User: The target is the alpha subunit of the guanine nucleotide-binding protein G(o): MSGTLLFMMYDVGGQRTERRKWISCFEDVRAVLFVVALSGYDMTLMEDPSVNRLQESMKLFSSICNNVFFRSTSMILFMNKIDLFQDKILHTGRHLRLYVPQFKGVDCDVDLAARFIVAAFVSLNNMPKKLIYHHFTTATDTSNIQVVFQVVMDTIIKENLEAVSLL

The starting minibinder is: ETIVFASKRNIKEALKIKEIAEKLLEENKEEREKNGEKPPKFVIIPPDPDDPEFRKKLREFLKDLEEEAEQ

Predicted structure:
């Protein structure tokens, strides 16, 4: 029972599949893993320099977590590229407050800045019982991604076991 | 089962993430089966590859899901 696939693979391999059939592949999803590039806080979209990349990512996340199809689904925020984010905050003068005016913390406090961004993502959720987890990862360290993903998977598996046990 | 959204610009990274997820599910298989738990299903949204088509297709996908849920 291997994992299936991909929205893009739907376009390539299953173009003639009825909409209802491919939607059924997303029934009973336990968690959605959403990856955020923190280093995008000072960058804009390639096709539209008036649109901030981090803000665009927040719009996409809001659309996912508030989608009624995922009402009961846990969200996992992978805050990636913390290493590049840290370098920008400490060494370039591109303070978070210049791009996210709501941030009022000390300019060189990387942890406070990163946690403010997490709080901003979490605040977009309007679903009252939704669980949202977050983890920080680096751009080049795939072993960190594997470890964090394993911890998240173990946590979700344990939540399911506890629910069964309470019955 | 792991479902990963991908575009042509990031398919290689998306497949690598999928492989990691599947290895972790296999490593936990005995514990889940011992406790009678079925394998969880996950969806992974990779970082935006700075691709407007990826964003458009993802938004269309979410609209389709919402319409189906409202049926």
């Amino acid at each position: 029972m291997s994992g299936t696939l991909l929205f893009m693979m739907y376009d390539v391999g299953g173009q003639r599949t009825e909409r209802r059939k491919w939607i059924s592949c997303f029934e009973d999803v336990r968690a959605v893993l959403f990856v955020v590039a923190l280093s995008g806080y000072d960058m804009t979209l390639m096709e539209d320099p008036s649109v901030n990349r981090l803000q665009e990512s927040m719009k996409l996340f809001s659309s996912i977590c508030n989608n009624v199809f995922f009402r009961s689904t846990s969200m996992i925020l992978f805050m990636n590229k913390i290493d590049l984010f840290q370098d920008k905050i400490l060494h370039t003068g591109r303070h978070l407050r210049l791009y996210v005016p709501q941030f009022k913390g000390v300019d060189c406090d990387v942890d406070l800045a990163a946690r403010f961004i997490v709080a901003a993502f979490v605040s977009l959720n309007n679903m009252p019982k939704k669980l949202i987890y977050h983890h920080f990862t680096t751009a080049t360290d795939t072993s960190n991604i594997q470890v964090v993903f394993q911890v998240v998977m173990d946590t979700i598996i344990k939540e399911n076991l506890e629910a069964v046990s309470l019955l | 089962e792991t479902i990963v959204f991908a575009s042509k610009r990031n398919i290689k990274e998306a497949l690598k993430i999928k492989e990691i997820a599947e290895k972790l599910l296999e490593e936990n298989k005995e514990e889940r089966e011992k406790n009678g738990e079925k394998p969880p299903k996950f969806v992974i949204i990779p970082p935006d590859p700075d691709d407007p088509e990826f964003r458009k297709k993802l938004r269309e996908f979410l609209k389709d899901l919402e319409e189906e849920a409202e049926q």

Where do they meet?

Reply: The binder's second strand pairs with the target's strand at Ala31 to Val35. Its first helix lies against the target's Phe149, Met153 and Ile157, while its second covers the target's Trp22, Ile23, Phe26, Leu60 and Phe69, with salt bridges nearby. All structures and effects on binding here are computed, with nothing measured experimentally.

User: What does the binder swap pair Ile45Ala/Asp64Asn do?

Reply: It is predicted to be severely damaging. Ile45, in the second strand, packs against the target's Phe34 and Ile64, and Asp64, in the second helix, forms a salt bridge with the target's Arg19. Lost bulk or lost charge could matter, but the variant has no reliable placement to examine.

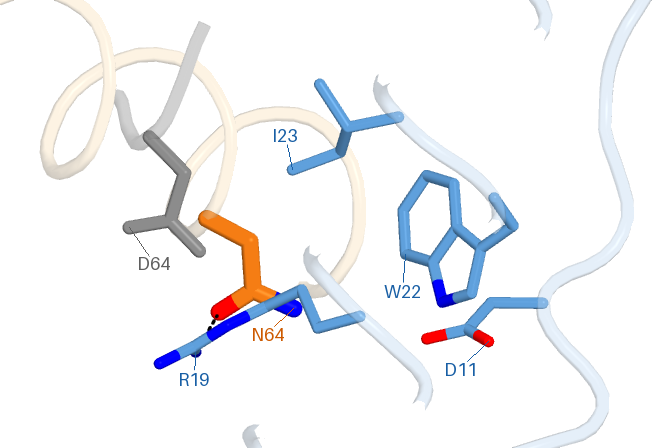
Asp64Asn near the target's Arg19 and Trp22, with the old side chain gray, the new one orange and target residues blue. These views use one predicted model apiece and draw its polar contacts as dashes; the text goes by what most predictions agree on, which may be fewer bonds.

User: And Ala6Ile/Ile45Trp/Leu62His?

Reply: Predicted affinity is far lower, and the binding position becomes uncertain. Loop residue Ala6 originally grazes the target's Met8, while Ile45 and second-helix Leu62 both contact the target's Ile64. Tryptophan may crowd that patch, or histidine may be too polar for it.

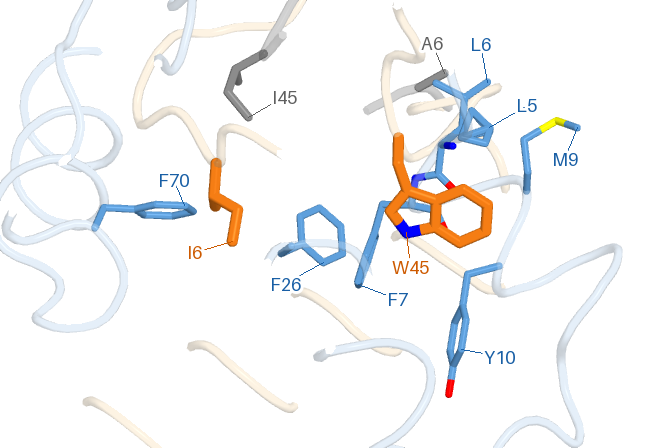
Ile45Trp and Ala6Ile overlaid on the earlier pose, near the target's Leu6, Phe7 and Phe26.

User: What about Lys57Arg/Arg59Lys in the second helix?

Reply: This is predicted to be neutral. Arg57 reaches the target's Met9, where lysine has no lasting contact. Lys59 keeps arginine's salt bridge to the target's Glu56, so either positive side chain appears to serve.

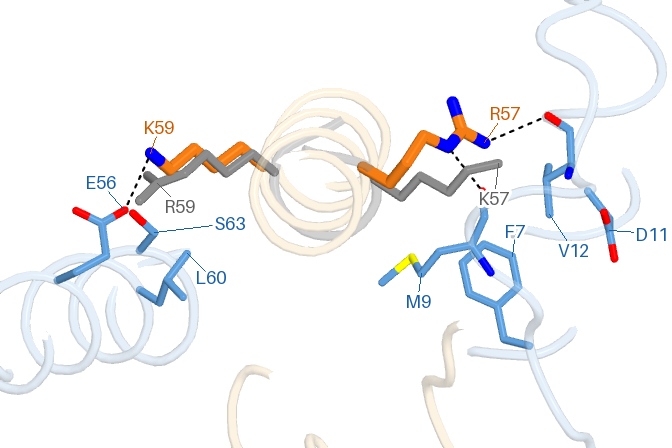
Lys57Arg and Arg59Lys with the target's Met9, Glu56 and Leu60.

User: How does Phe5Ile/Phe61Trp/Glu66Pro fare?

Reply: It is predicted to be tolerated, without gain. First-strand residue 5 moves from the target's Phe26 to Phe7 and Met9. In the second helix, Trp61 adds the target's Phe70 to its aromatic neighbours and Pro66 meets the target's Ile23. Binder Glu67 loses its salt bridge, perhaps offsetting the new packing.

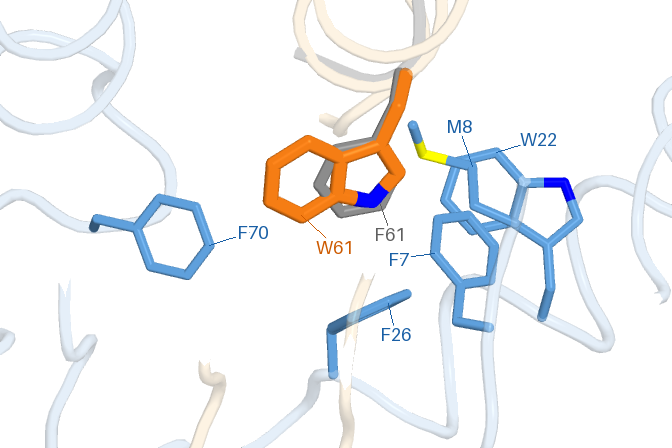
Phe61Trp among the target's Trp22, Phe26 and Phe70.

User: What follows from Lys18Pro/Glu27Asp/Phe42Gln?

Reply: Predicted affinity decreases sharply, with no dependable arrangement of the complex. Proline could disrupt the first helix, where Lys18 touches the target's Leu5 and Glu27 has no regular partner. Glutamine also puts a polar group where second-strand Phe42 packs against the target's Ala31 and Met153.

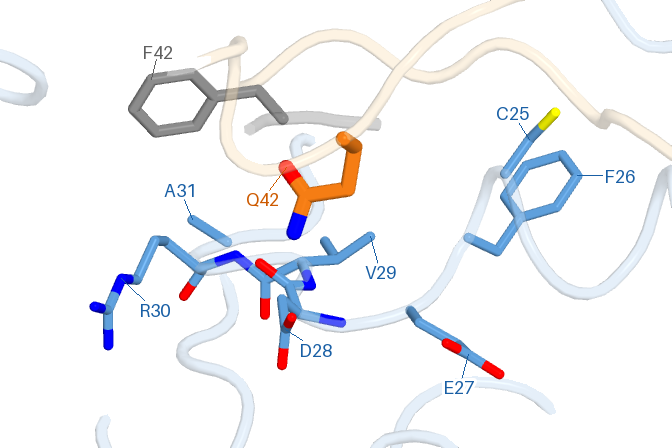
Phe42Gln superimposed on the earlier pose, beside the target's Val29, Arg30 and Ala31.

User: And Glu1Tyr/Val43Thr?

Reply: The pair is predicted to be very harmful, leaving the binder without a clear placement. Terminal Glu1 touches the target's Gly3, and second-strand Val43 rests on the target's Phe26 and Val29. Threonine's hydroxyl may suit that greasy spot poorly, though the tyrosine could also contribute.

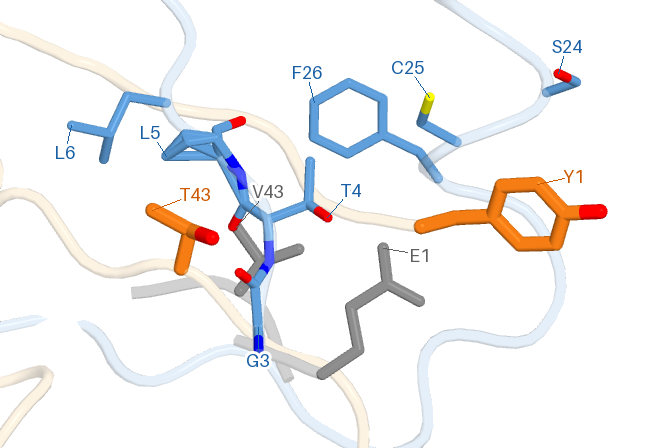
Val43Thr and Glu1Tyr overlaid on the earlier pose, near the target's Gly3 and Phe26.

User: What happens with Lys57Gly/Leu65Ala?

Reply: These second-helix swaps are predicted to be harmless. Gly57 only brushes the target's Val12. Leu65 covers the target's Ile23, Phe69 and Phe70, whereas alanine keeps just Phe69. Binder Leu62 picks up that Phe70, which may compensate.

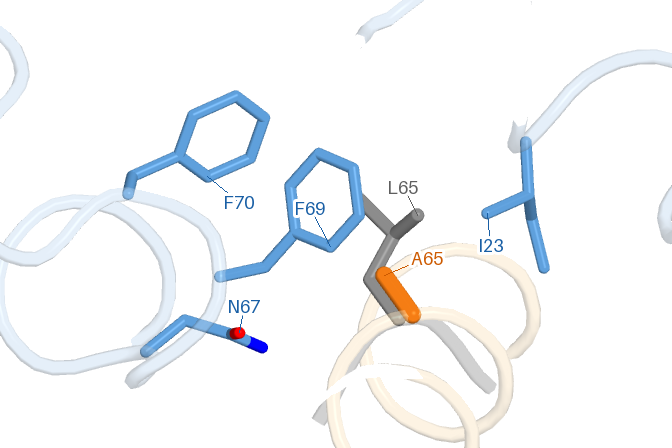
Leu65Ala facing the target's Ile23, Phe69 and Phe70.

User: And Ala6Leu/Lys57Tyr?

Reply: Predicted affinity is much lower, and no trustworthy complex emerges. Neither original residue has much contact to lose, so the contacts don't explain it. Both designs that enlarge binder Ala6 fare badly, suggesting limited room, but neither isolates that swap.

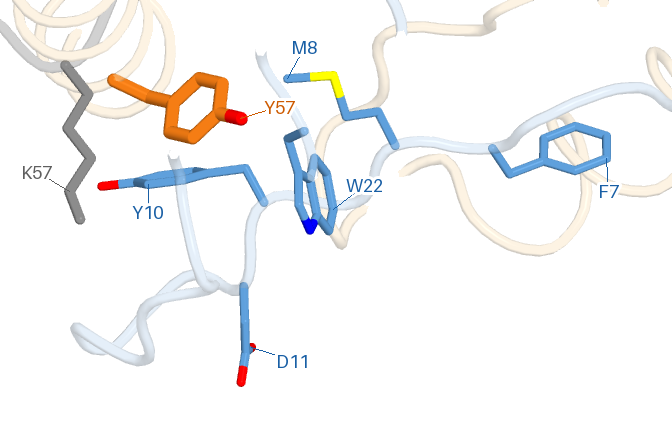
Lys57Tyr near the target's Phe7, Tyr10 and Trp22.

User: What does Val43Gln/Leu58Ser/Leu65Lys do?

Reply: It is predicted to be strongly deleterious, and the docking is unresolved. The original side chains cover the target's Phe26, Leu60 and Phe69, respectively. Polar replacements in the second strand and second helix probably match these nonpolar surfaces poorly.

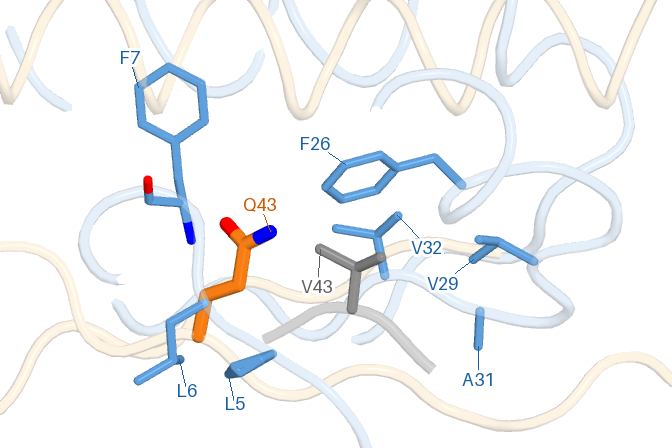
Val43Gln superimposed on the earlier pose, by the target's Phe26, Val29 and Val32.

User: How about Ala6Gly/Asn35Tyr/Leu65Phe?

Reply: Predicted affinity decreases. Gly6 skims the target's Tyr10 and Asp11, and first-helix residue 35 stays unengaged. Phe65 adds the target's Phe26 to leucine's contacts, but binder Asp64 loses the target's Trp22. A larger ring may displace its neighbours, or glycine may loosen the loop.

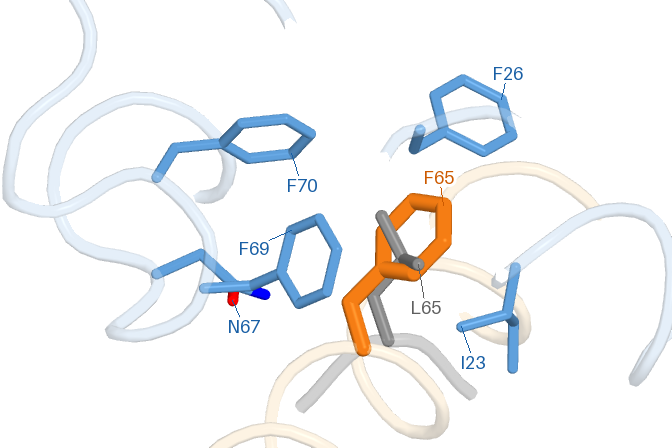
Leu65Phe among the target's Ile23, Phe26, Phe69 and Phe70.

User: And Phe5Leu/Ile17Leu?

Reply: Predicted affinity increases greatly, and this becomes the running best in place of the starting design. Leu5 keeps the target's Phe26 and adds Phe7 and Met9, suggesting that its flexible side chain fits between them better than a ring. First-helix Leu17 only grazes the target's Val35, where isoleucine has no steady partner. Their shares cannot be separated.

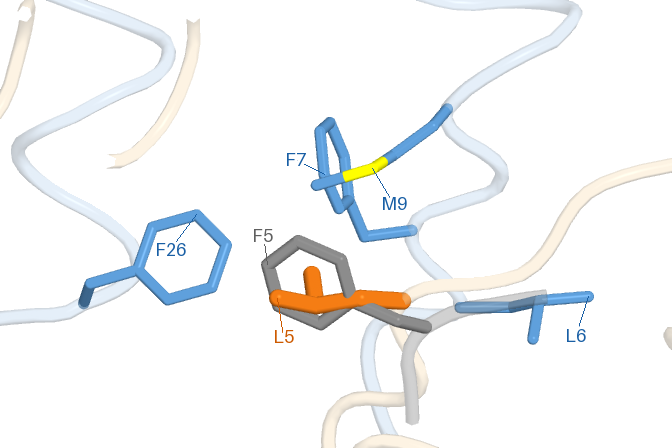
Phe5Leu beside the target's Phe7, Met9 and Phe26.

User: From there, what does Leu5Phe/Ile20Leu/Phe42Ile do?

Reply: It is predicted to be deleterious, so the running best stands. Phe5 holds none of leucine's contacts. First-helix residue 20 gives up the target's Gln146 and Phe149. Ile42 loses the target's Ala31, Phe149 and Met153, though it gains Val152. Thinner packing around that Phe149 may contribute.

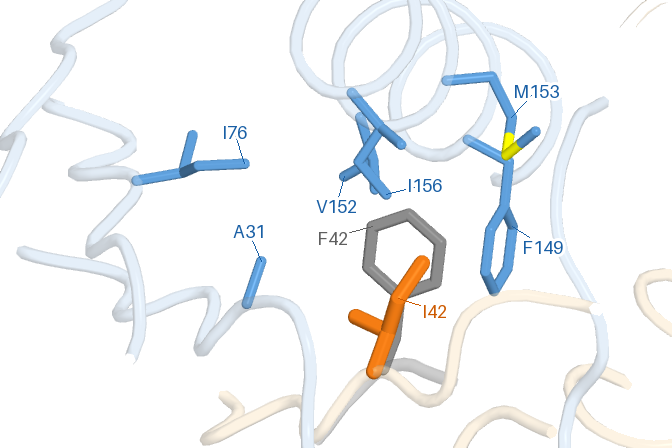
Phe42Ile near the target's Phe149, Val152, Met153 and Ile156.

User: What about Leu24Arg/Arg32Phe/Lys57Arg?

Reply: This is predicted to be beneficial, and all three swaps join the running best. In the first helix, residue 24 shifts from the target's Phe149 to polar Gln150, and Phe32 packs on the target's Ile157, which arginine hardly reaches. Arg57 keeps the target's Tyr10 but drops Met9. Better matching of polar and greasy surfaces along the first helix is a plausible reason.

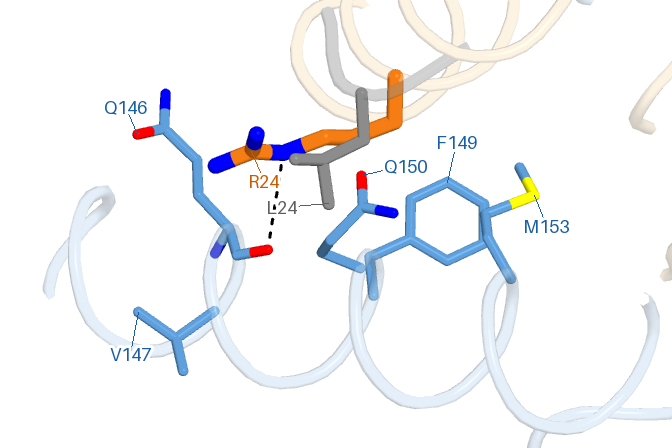
Leu24Arg by the target's Phe149, Gln150 and Met153.

User: And Lys41Gly/Pro47Asp, at either end of the second strand?

Reply: Predicted affinity is higher, making this the running best. Gly41 gives up lysine's hydrogen bonds to the target's Cys25 and Glu27, but pairs with the backbone of the target's Asp28 as well as Arg30. Pro47 simply packs on the target's Val35, whereas Asp47 bonds to its backbone and to the target's Ser57. Unlike proline, aspartate has a backbone NH to donate, so longer strand pairing may explain the gain.

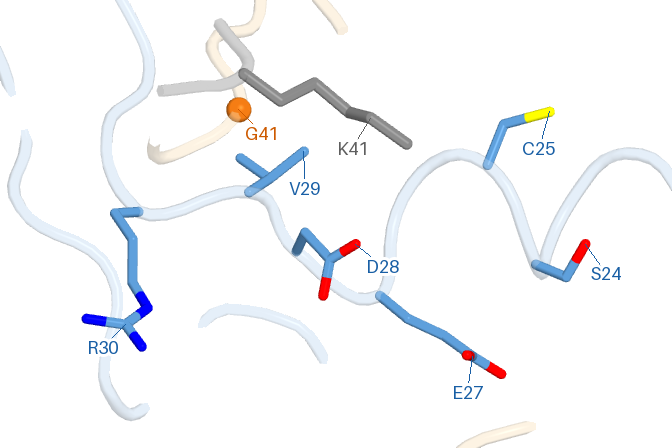
Lys41Gly alongside the target's Cys25, Glu27, Asp28 and Arg30.

User: What does Arg55Lys/Asp64Lys do in the second helix?

Reply: It is predicted to be highly damaging. Lys55 loses arginine's salt bridges to the target's Glu47 and Glu56. Lys64 loses aspartate's salt bridge to the target's Arg19 and hydrogen bond to Tyr10. Charge pairing thus suffers at both ends of the helix.

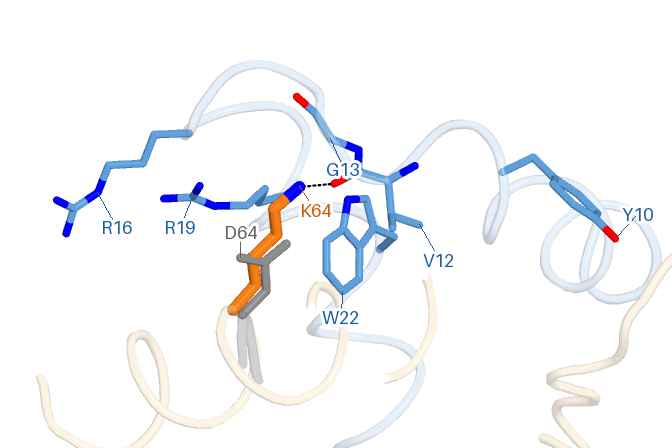
Asp64Lys near the target's Tyr10, Arg19 and Trp22.

User: And Asn35Lys/Pro46Val/Asp64Lys?

Reply: Predicted affinity is about unchanged, and the running best stays. Residue 35 moves from the target's Val164 to Leu161, second-strand Val46 packs more fully on the target's Val35, and Lys64 settles against the target's Trp22. Since Asp64Lys is tolerated here, Arg55Lys looks the likelier cause of the previous drop, although the accompanying swaps may be compensating.

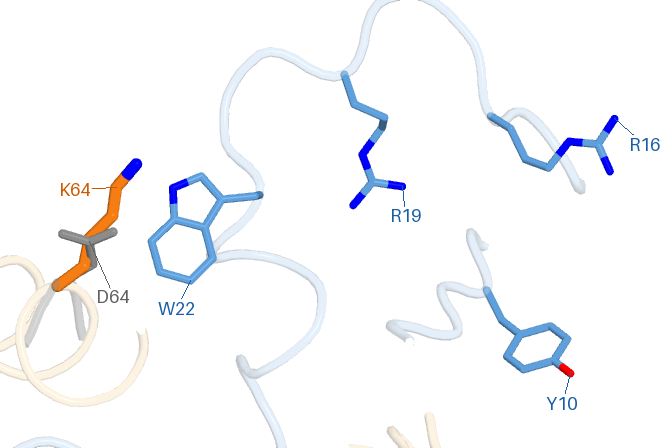
Asp64Lys with the target's Arg16, Arg19 and Trp22.

User: What about Thr2Ile/Lys56Arg?

Reply: The pair is predicted to be neutral and is not kept. Neither first-strand residue 2 nor second-helix residue 56 holds the target steadily, before or after. Binder Glu60 and Asp64 lose the target's Tyr10 at no evident cost.

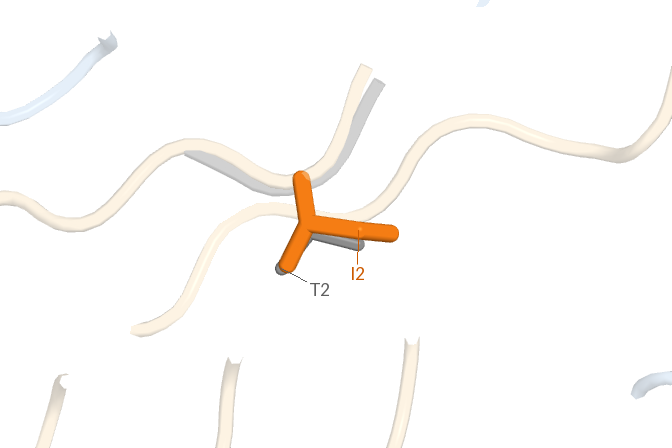
Thr2Ile, with no target residue close enough to be drawn.

User: Which design is best overall?

Reply: The one carrying Phe5Leu/Ile17Leu/Leu24Arg/Arg32Phe/Lys41Gly/Pro47Asp/Lys57Arg, with a confidently modelled interface and far higher predicted affinity than the start: ETIVLASKRNIKEALKLKEIAEKRLEENKEEFEKNGEKPPGFVIIPDDPDDPEFRKRLREFLKDLEEEAEQ

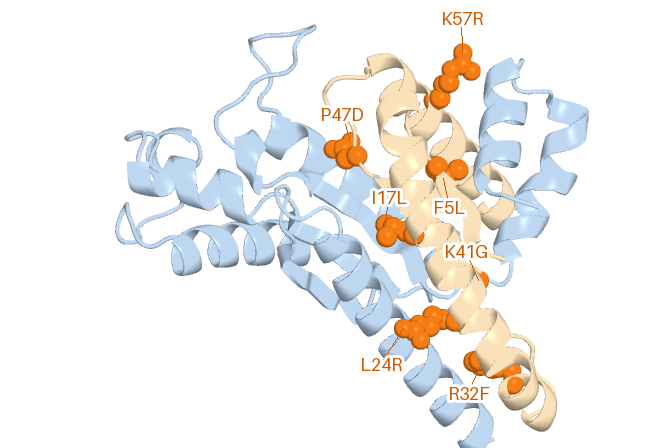
The whole final complex, with the target pale blue, the binder pale orange and side chains that differ from the start as orange spheres.

User: What does this target want from a binder?

Reply: The predictions favor extended backbone pairing with the target's Asp28 to Val35, flanked by binder Gly41 and Asp47. Between those, they favor hydrophobic Phe42, Val43 and Ile45. Binder Leu5 suits the target's Phe7, and Ile20 and Phe32 suit the target's Phe149 and Ile157. The binder's second helix is best kept nonpolar at 58, 62 and 65, and aromatic at 61.

Around this core, the predictions favor complementary charges: binder Arg55 by the target's Glu47 and Glu56, a positive residue 59 by that same Glu56, and Arg24 by the target's Asp154. Binder positions 2, 56 and 64 appear more forgiving.

They argue against polar side chains in the hydrophobic core, proline in the middle of the first helix, extra bulk at binder position 6 and large size changes at 45. Because every design combines swaps, each single-position preference remains an inference.